The target is ribosomal-protein-alanine N-acetyltransferase from Actinomycetes.

Target sequence: MTVTLEPLRRAHIPRCVEIERILFVGDGPWSASAFRSELDAGGHYVAAVTEDGALAGYAGLAIAGRQGDWETSVHTIGVDPEFQGRGVGTLLLRALLARADELRAPVFLEVRTDNERAIRLYERHGFDRVGVRRRYYRPSGADAYTMCRPPLGGAEAPDASRAEREEAG

Starting minibinder sequence: MKEEILGLNGLWEKDEPYIYNQELIKKGDKYFVKVKLIDKKTGKVLKTKKVRFSEEDFNKILYEYNPPHGYWRILKLVKYLLFYFN

Co-folded model of the target and the binder:
Amino acid sequence: MTVTLEPLRRAHIPRCVEIERILFVGDGPWSASAFRSELDAGGHYVAAVTEDGALAGYAGLAIAGRQGDWETSVHTIGVDPEFQGRGVGTLLLRALLARADELRAPVFLEVRTDNERAIRLYERHGFDRVGVRRRYYRPSGADAYTMCRPPLGGAEAPDASRAEREEAG
Amino acid sequence: MKEEILGLNGLWEKDEPYIYNQELIKKGDKYFVKVKLIDKKTGKVLKTKKVRFSEEDFNKILYEYNPPHGYWRILKLVKYLLFYFN
Repeated sequence: MTVTLEPLRRAHIPRCVEIERILFVGDGPWSASAFRSELDAGGHYVAAVTEDGALAGYAGLAIAGRQGDWETSVHTIGVDPEFQGRGVGTLLLRALLARADELRAPVFLEVRTDNERAIRLYERHGFDRVGVRRRYYRPSGADAYTMCRPPLGGAEAPDASRAEREEAG
Repeated sequence: MKEEILGLNGLWEKDEPYIYNQELIKKGDKYFVKVKLIDKKTGKVLKTKKVRFSEEDFNKILYEYNPPHGYWRILKLVKYLLFYFN
């Protein structure tokens, strides 16, 4: 089975919402309006689609800041349970990270502290735990780690002084 | 009047020995940001500041800087309040 990536479009949203409800029960699954708002904000949103047109997964990278001083966040990443364990999550994550690398931007995300599989995936891709947010998910009350992947080409945290070395993005 | 904790965050930098704690607090019509420097190994609170903010500025901190964005902005504010604010 082959999965390809394409831009996330409004037509994908109904299926994204269904997957959100399955994956994030109790953790504030996104509504259709939340997906629409994210698309309108102009981040980097991708869909993983099978040969027969099924939506296997989706992911979104929010981009903030300005030329030479970008900051990014993984706002959502979800894989349909029927397609889990087949590398779709890795494919989606790598697409977001490639965009962040074009911007020379750090990547932040939140993840449940008990989601060991996701934490290991992120750690393999250069994320470190940099914080905890207590009772972040509602109504479940689950805690989240904040994780950060440093920008491409630097060991330093981003700051205004590095804006003068802007890379093409 | 009872304090409501509207946000409770611990932040740290890789390989550094401190946790930077931020509590976002509402007490009646007053709004405070309480920040702590905590020794990561012992849990000992090394320094604390509690600073009153206007409702407008507090809401910016609560909404725009705390989840899901703004790790760097939060960390800068907490460090500023701990070390540079008088």

All structures and binding outcomes described here are computed predictions, not measurements.

## Variant 1: N9Q + W12L

Both changes lie in the binder's first strand. Asn9 only grazes target Val132 and Arg133, whereas Trp12 rests on Arg129, Val130 and Gly131, hydrogen-bonds to the Arg129 backbone and pairs its main chain with Val130.

The calculation strongly disfavors the variant, and the starting design remains the parent. No reliable pose is predicted. Loss of the broad indole ring is a plausible cause, although the changes are not separated.

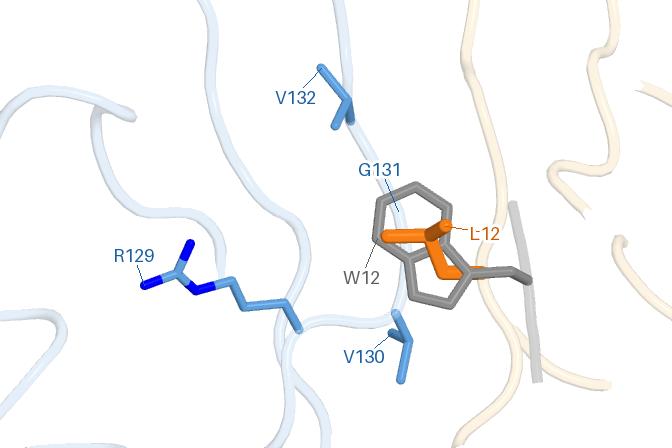
W12L beside target Arg129, Val130, Gly131 and Val132, with the old side chain gray, the new one orange and target residues blue. Throughout, dashed lines are the polar contacts of just the one model drawn; a bond that most other predictions lack is treated as absent in the text.

## Variant 2: N9Y + H69D

Binder Asn9 and the loop residue His69 both make marginal contact near target Arg133.

This pair is strongly favored and becomes the parent. Tyr9 lies across target Gly131, Val132, Arg133 and Thr146 and hydrogen-bonds to Thr146, while Asp69 hydrogen-bonds to Ser73. Binder Pro67 loses contact with target Tyr136. The aromatic ring probably fills an underused surface, but either change could contribute.

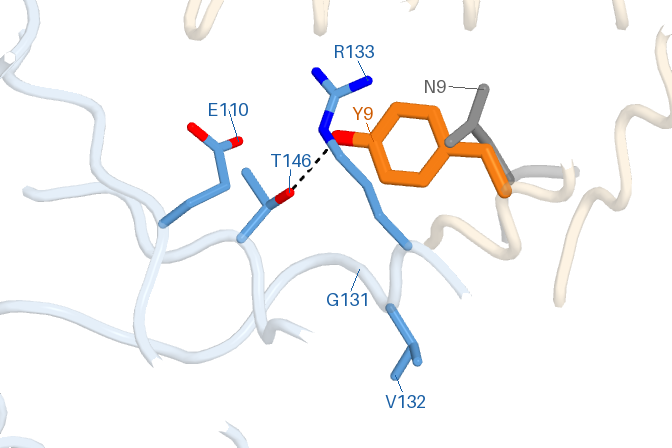
N9Y with target Glu110, Gly131, Val132, Arg133 and Thr146.

## Variant 3: D69S + Y71A

In the parent, Asp69 hydrogen-bonds to target Ser73, and Tyr71, in the second helix, sits against target Phe108 and Val130.

The variant is disfavored by a wide margin. Ser69 bonds to Ser73 through its backbone, and Ala71 reaches only Phe108. The binder shifts, bringing its Trp72 onto target Val130 and Pro158. Alanine may be too small to cover this hydrophobic patch.

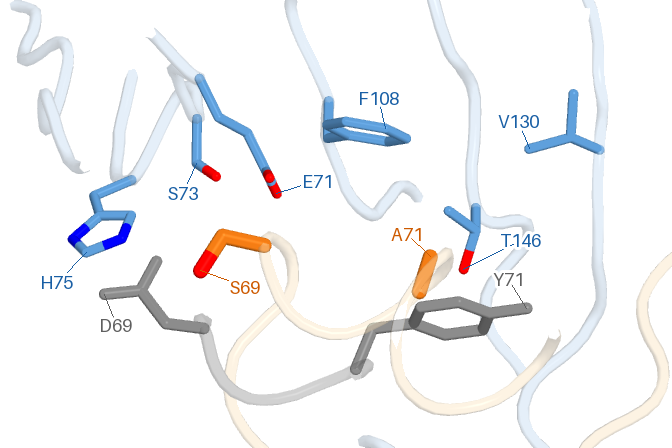
Y71A and D69S near target Ser73, His75, Phe108 and Val130.

## Variant 4: W12S

Binder Trp12 spans the target strand from Arg129 to Val132.

Serine is strongly disfavored, and the calculation yields no dependable pose. This single change isolates the importance of Trp12, probably because a small polar side chain cannot replace the indole's packing and its hydrogen bond to the target backbone.

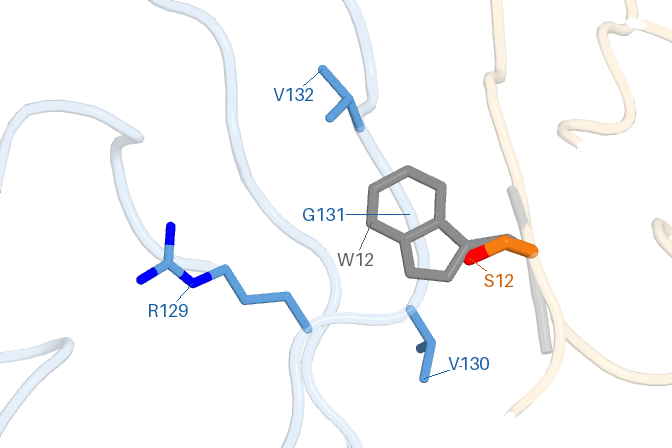
W12S laid onto the parent's pose, beside target Arg129 through Val132.

## Variant 5: L8E

Leu8, in the binder's first strand, leans on target Arg134 and shares a main-chain hydrogen bond with it.

The calculation is essentially indifferent, so the parent is kept. Glu8 preserves both interactions, as might be expected where the pairing uses backbone atoms.

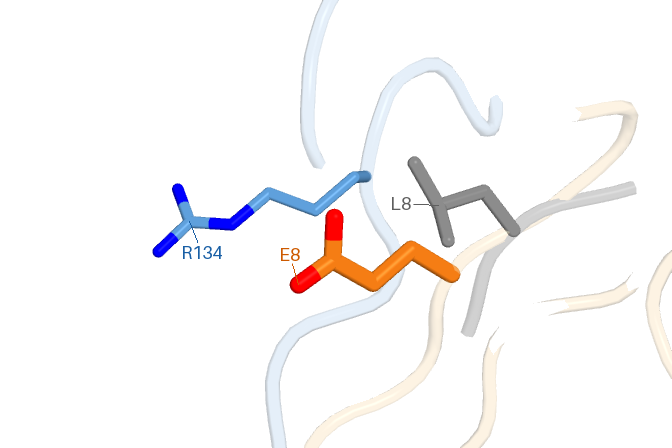
L8E next to target Arg134.

## Variant 6: P67Q + W72L

The binder's loop residue Pro67 brushes target Arg133, and Trp72, in the second helix, contacts target Phe108.

The calculation favors this variant, and both changes are carried forward. The Gln67 backbone hydrogen-bonds to Arg133, and Leu72 still meets Phe108. Hydrogen bonds also appear from binder Tyr9 to Arg133 and from binder Asn66 to Arg138. Tyr71 gains target Thr146, while Trp12 loses Val132. Freeing the loop from proline, reducing bulk at position 72, or both may let neighboring residues settle closer.

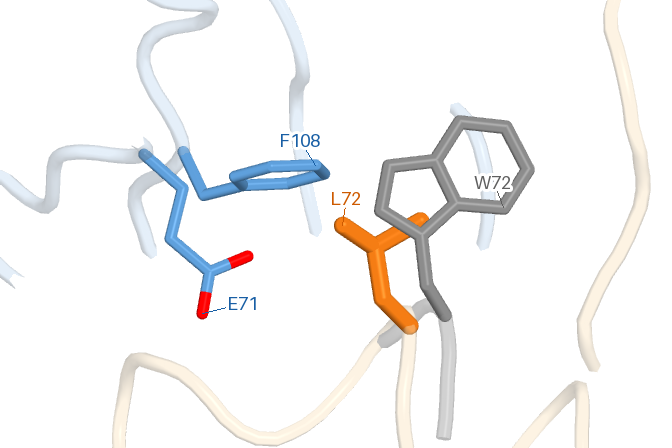
W72L with target Glu71 and Phe108.

## Variant 7: L8E

In the new parent, Leu8 still lies against target Arg134 and pairs with its backbone.

Here glutamate is favored, and the variant becomes the parent. Glu8 makes the same contacts as leucine, and binder Trp12 regains target Val132. A negative charge may suit this arginine-rich stretch, but no salt bridge is modelled, and the local contacts do not explain the difference from variant 5.

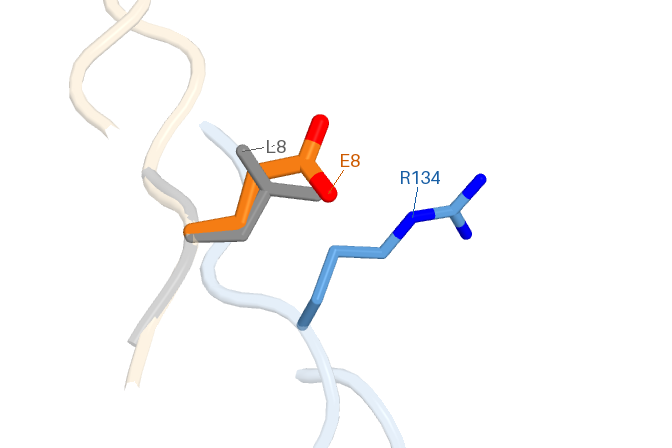
L8E and the adjacent target Arg134.

## Variant 8: G10P

Gly10, in the binder's first strand, forms a main-chain hydrogen bond with target Val132.

Proline is neither favored nor disfavored, and glycine stays. Pro10 retains backbone bonding and adds packing against Val132 and Arg134. The ring's backbone constraint may offset the extra contact.

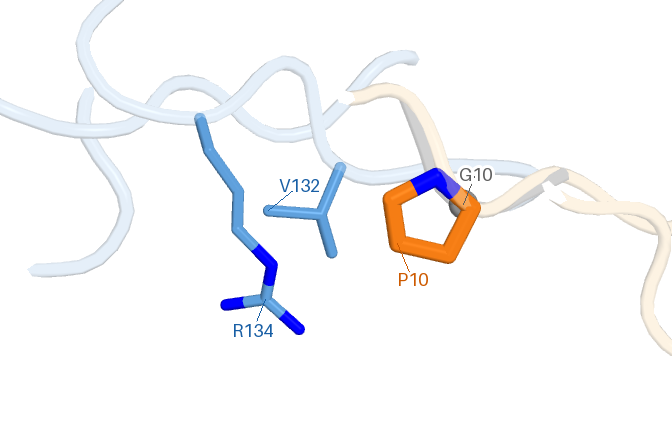
G10P beside target Val132 and Arg134.

## Variant 9: W12Q + D69E

Binder Trp12 covers target Arg129 through Val132, while Asp69 now only skims Ser73, His75 and Arg133.

The combination is heavily disfavored. Gln12 keeps only the backbone pairing with Val130, and Glu69 contacts and hydrogen-bonds to Ser73. The pose shifts, and binder Tyr65 loses its hold on target Arg133 and Arg134. Given variant 4, the missing indole is the likelier cause.

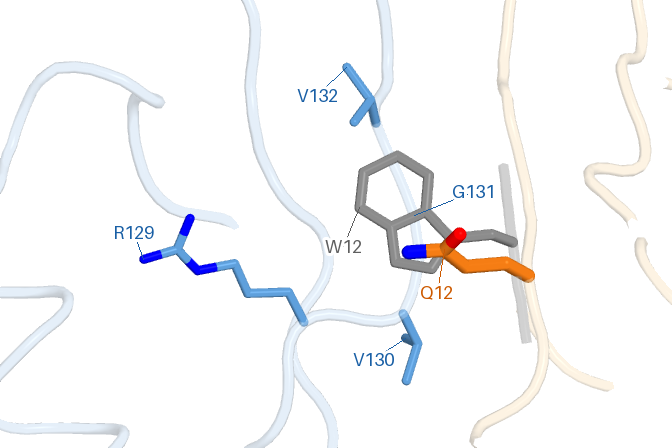
W12Q alongside target Arg129 through Val132.

## Variant 10: Y9R + L72F

Binder Tyr9 covers target Gly131 through Arg133 and Thr146, hydrogen-bonding to Arg133 and Thr146. Leu72 touches target Phe108.

The calculation sharply disfavors these changes. Arg9 still bonds to Thr146 but packs less widely and places a positive charge near Arg133, while Phe72 keeps the Phe108 contact. Binder Tyr65 and Tyr71 also lose contacts. Repulsion and lost packing at position 9 are plausible causes, though Phe72 may contribute.

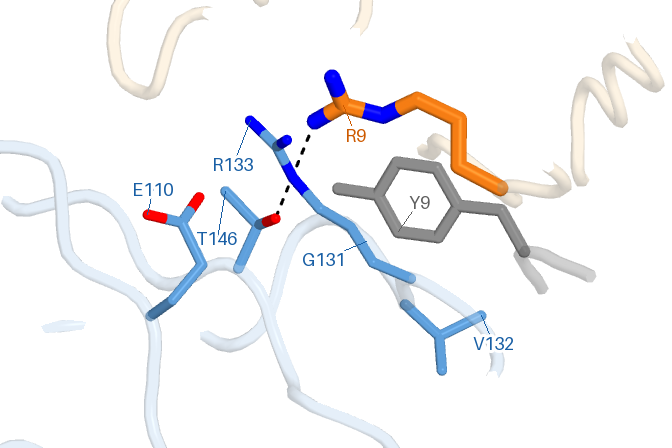
Y9R among target Glu110, Gly131, Val132, Arg133 and Thr146.

## Variant 11: Y9F + Y71V

The parent's Tyr9 hydrogen-bonds to target Arg133 and Thr146, and its Tyr71 rests on Phe108, Val130 and Thr146.

This variant is disfavored. Phe9 preserves the ring's packing but, lacking a hydroxyl, loses the hydrogen bonds. The shorter Val71 no longer reaches Val130. Either loss could account for the result.

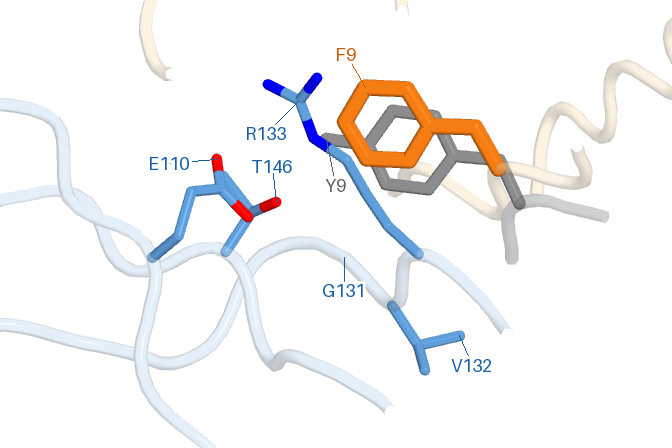
Y9F with target Gly131, Val132, Arg133 and Thr146.

## Variant 12: L6R

Leu6, in the binder's first strand, makes only glancing contact with target Arg138.

The calculation shows no clear preference, leaving the parent in place. Arg6 forms no persistent target contact, which suggests that this position is peripheral.

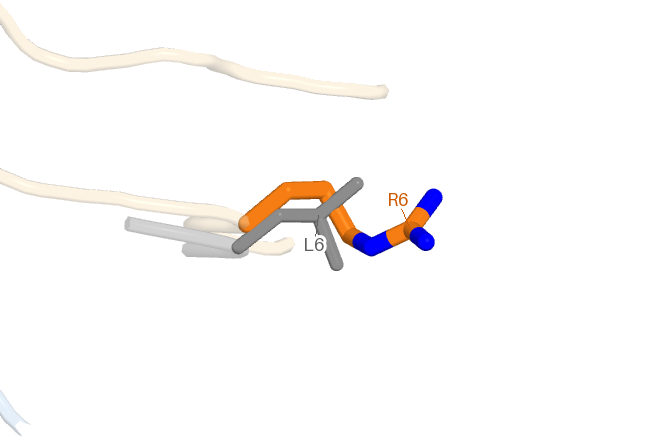
L6R, with no target residue near enough to be drawn.

## Variant 13: E8K + Y71G

Binder Glu8 pairs with target Arg134, and Tyr71 covers Phe108, Val130 and Thr146.

Together the changes are strongly disfavored, and no trustworthy pose emerges. Lysine would bring a like charge toward Arg134, while glycine removes the side chain at position 71 and may destabilize the helix. Their effects cannot be separated.

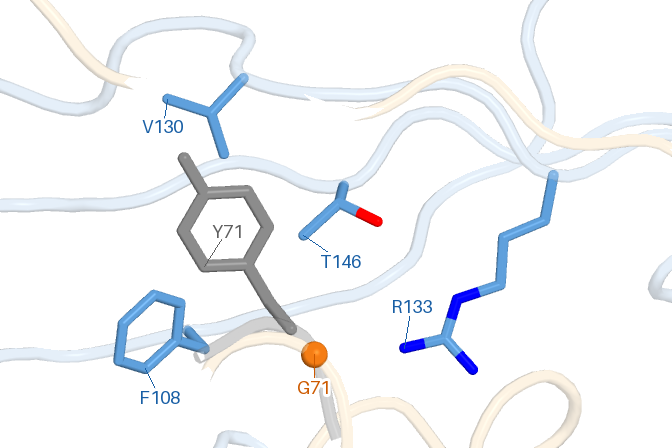
Y71G laid onto the parent's pose, near target Phe108, Val130, Arg133 and Thr146.

## Variant 14: E8L + Y71F

These changes restore leucine where Glu8 meets target Arg134 and remove the hydroxyl from Tyr71, which lies on target Phe108, Val130 and Thr146.

The calculation disfavors the variant by a large margin. Both new residues keep their predecessors' contacts, although binder Trp12 loses Val132. The drop exceeds the gain from L8E in variant 7, suggesting that Y71F also carries a cost. The contacts do not explain its size, and variant 11 lacks the same hydroxyl with a smaller penalty.

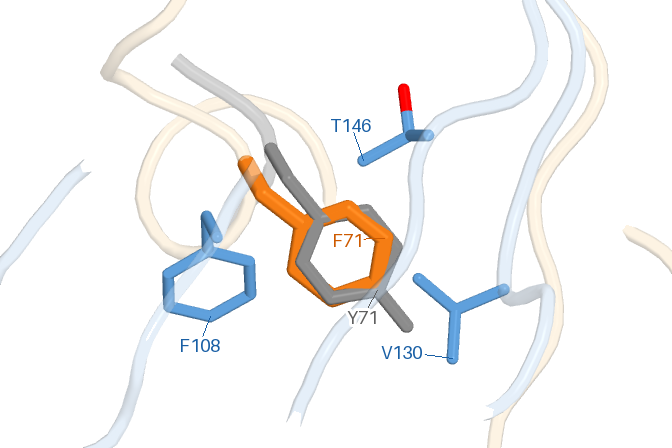
Y71F against target Phe108, Val130 and Thr146.

## Variant 15: W12L + Y71I

Binder Trp12 lies along target Arg129 through Val132, and Tyr71 contacts Phe108, Val130 and Thr146.

The aliphatic pair is strongly disfavored. Leu12 keeps the backbone pairing but covers only Val130 and Gly131, and Ile71 loses Thr146. Binder Lys14 loses its salt bridge to target Asp128, Tyr9 loses its bond to Arg133, and binder Asp69 approaches the like-charged target Glu71. Hydrophobicity alone appears insufficient to replace the two aromatic residues.

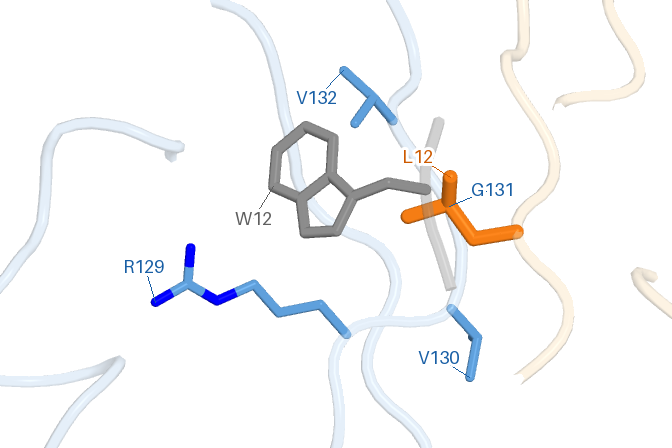
W12L with target Arg129, Val130, Gly131 and Val132.

## The final design and the target's preferences

Variant 7 is the best overall. It carries L8E + N9Y + P67Q + H69D + W72L, is strongly favored over the starting design and has a confidently predicted interface.

Final sequence: MKEEILGEYGLWEKDEPYIYNQELIKKGDKYFVKVKLIDKKTGKVLKTKKVRFSEEDFNKILYEYNQPDGYLRILKLVKYLLFYFN

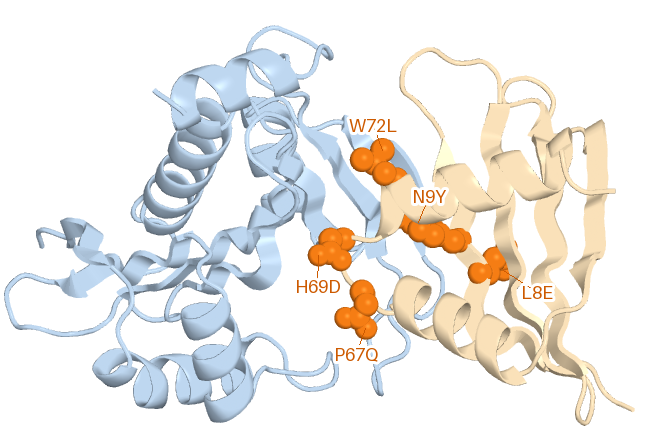
The final complex, with the target pale blue, the binder pale orange and side chains that differ from the start as orange spheres.

The predictions favor a binder strand whose positions 8, 10 and 12 pair with the backbone of target Arg134, Val132 and Val130. Tryptophan at 12 is the clearest side-chain preference, and tyrosine at 9 similarly combines broad packing with hydrogen bonding. Glutamate at 8 helps in the final background, position 10 accepts glycine or proline, and binder Lys14 supplies a salt bridge to Asp128.

Beyond the strand, the favored design places Tyr71 over target Phe108, Val130 and Thr146, with leucine sufficient at 72. Binder Tyr65, Asn66 and Gln67 provide hydrogen bonds around target Arg133, Arg134 and Arg138, and Pro68 rests on His75.

The predictions argue against smaller residues at binder position 12. They also disfavor every variant that replaces Tyr71 or puts a positive charge at 8 or 9, although that evidence comes from paired changes.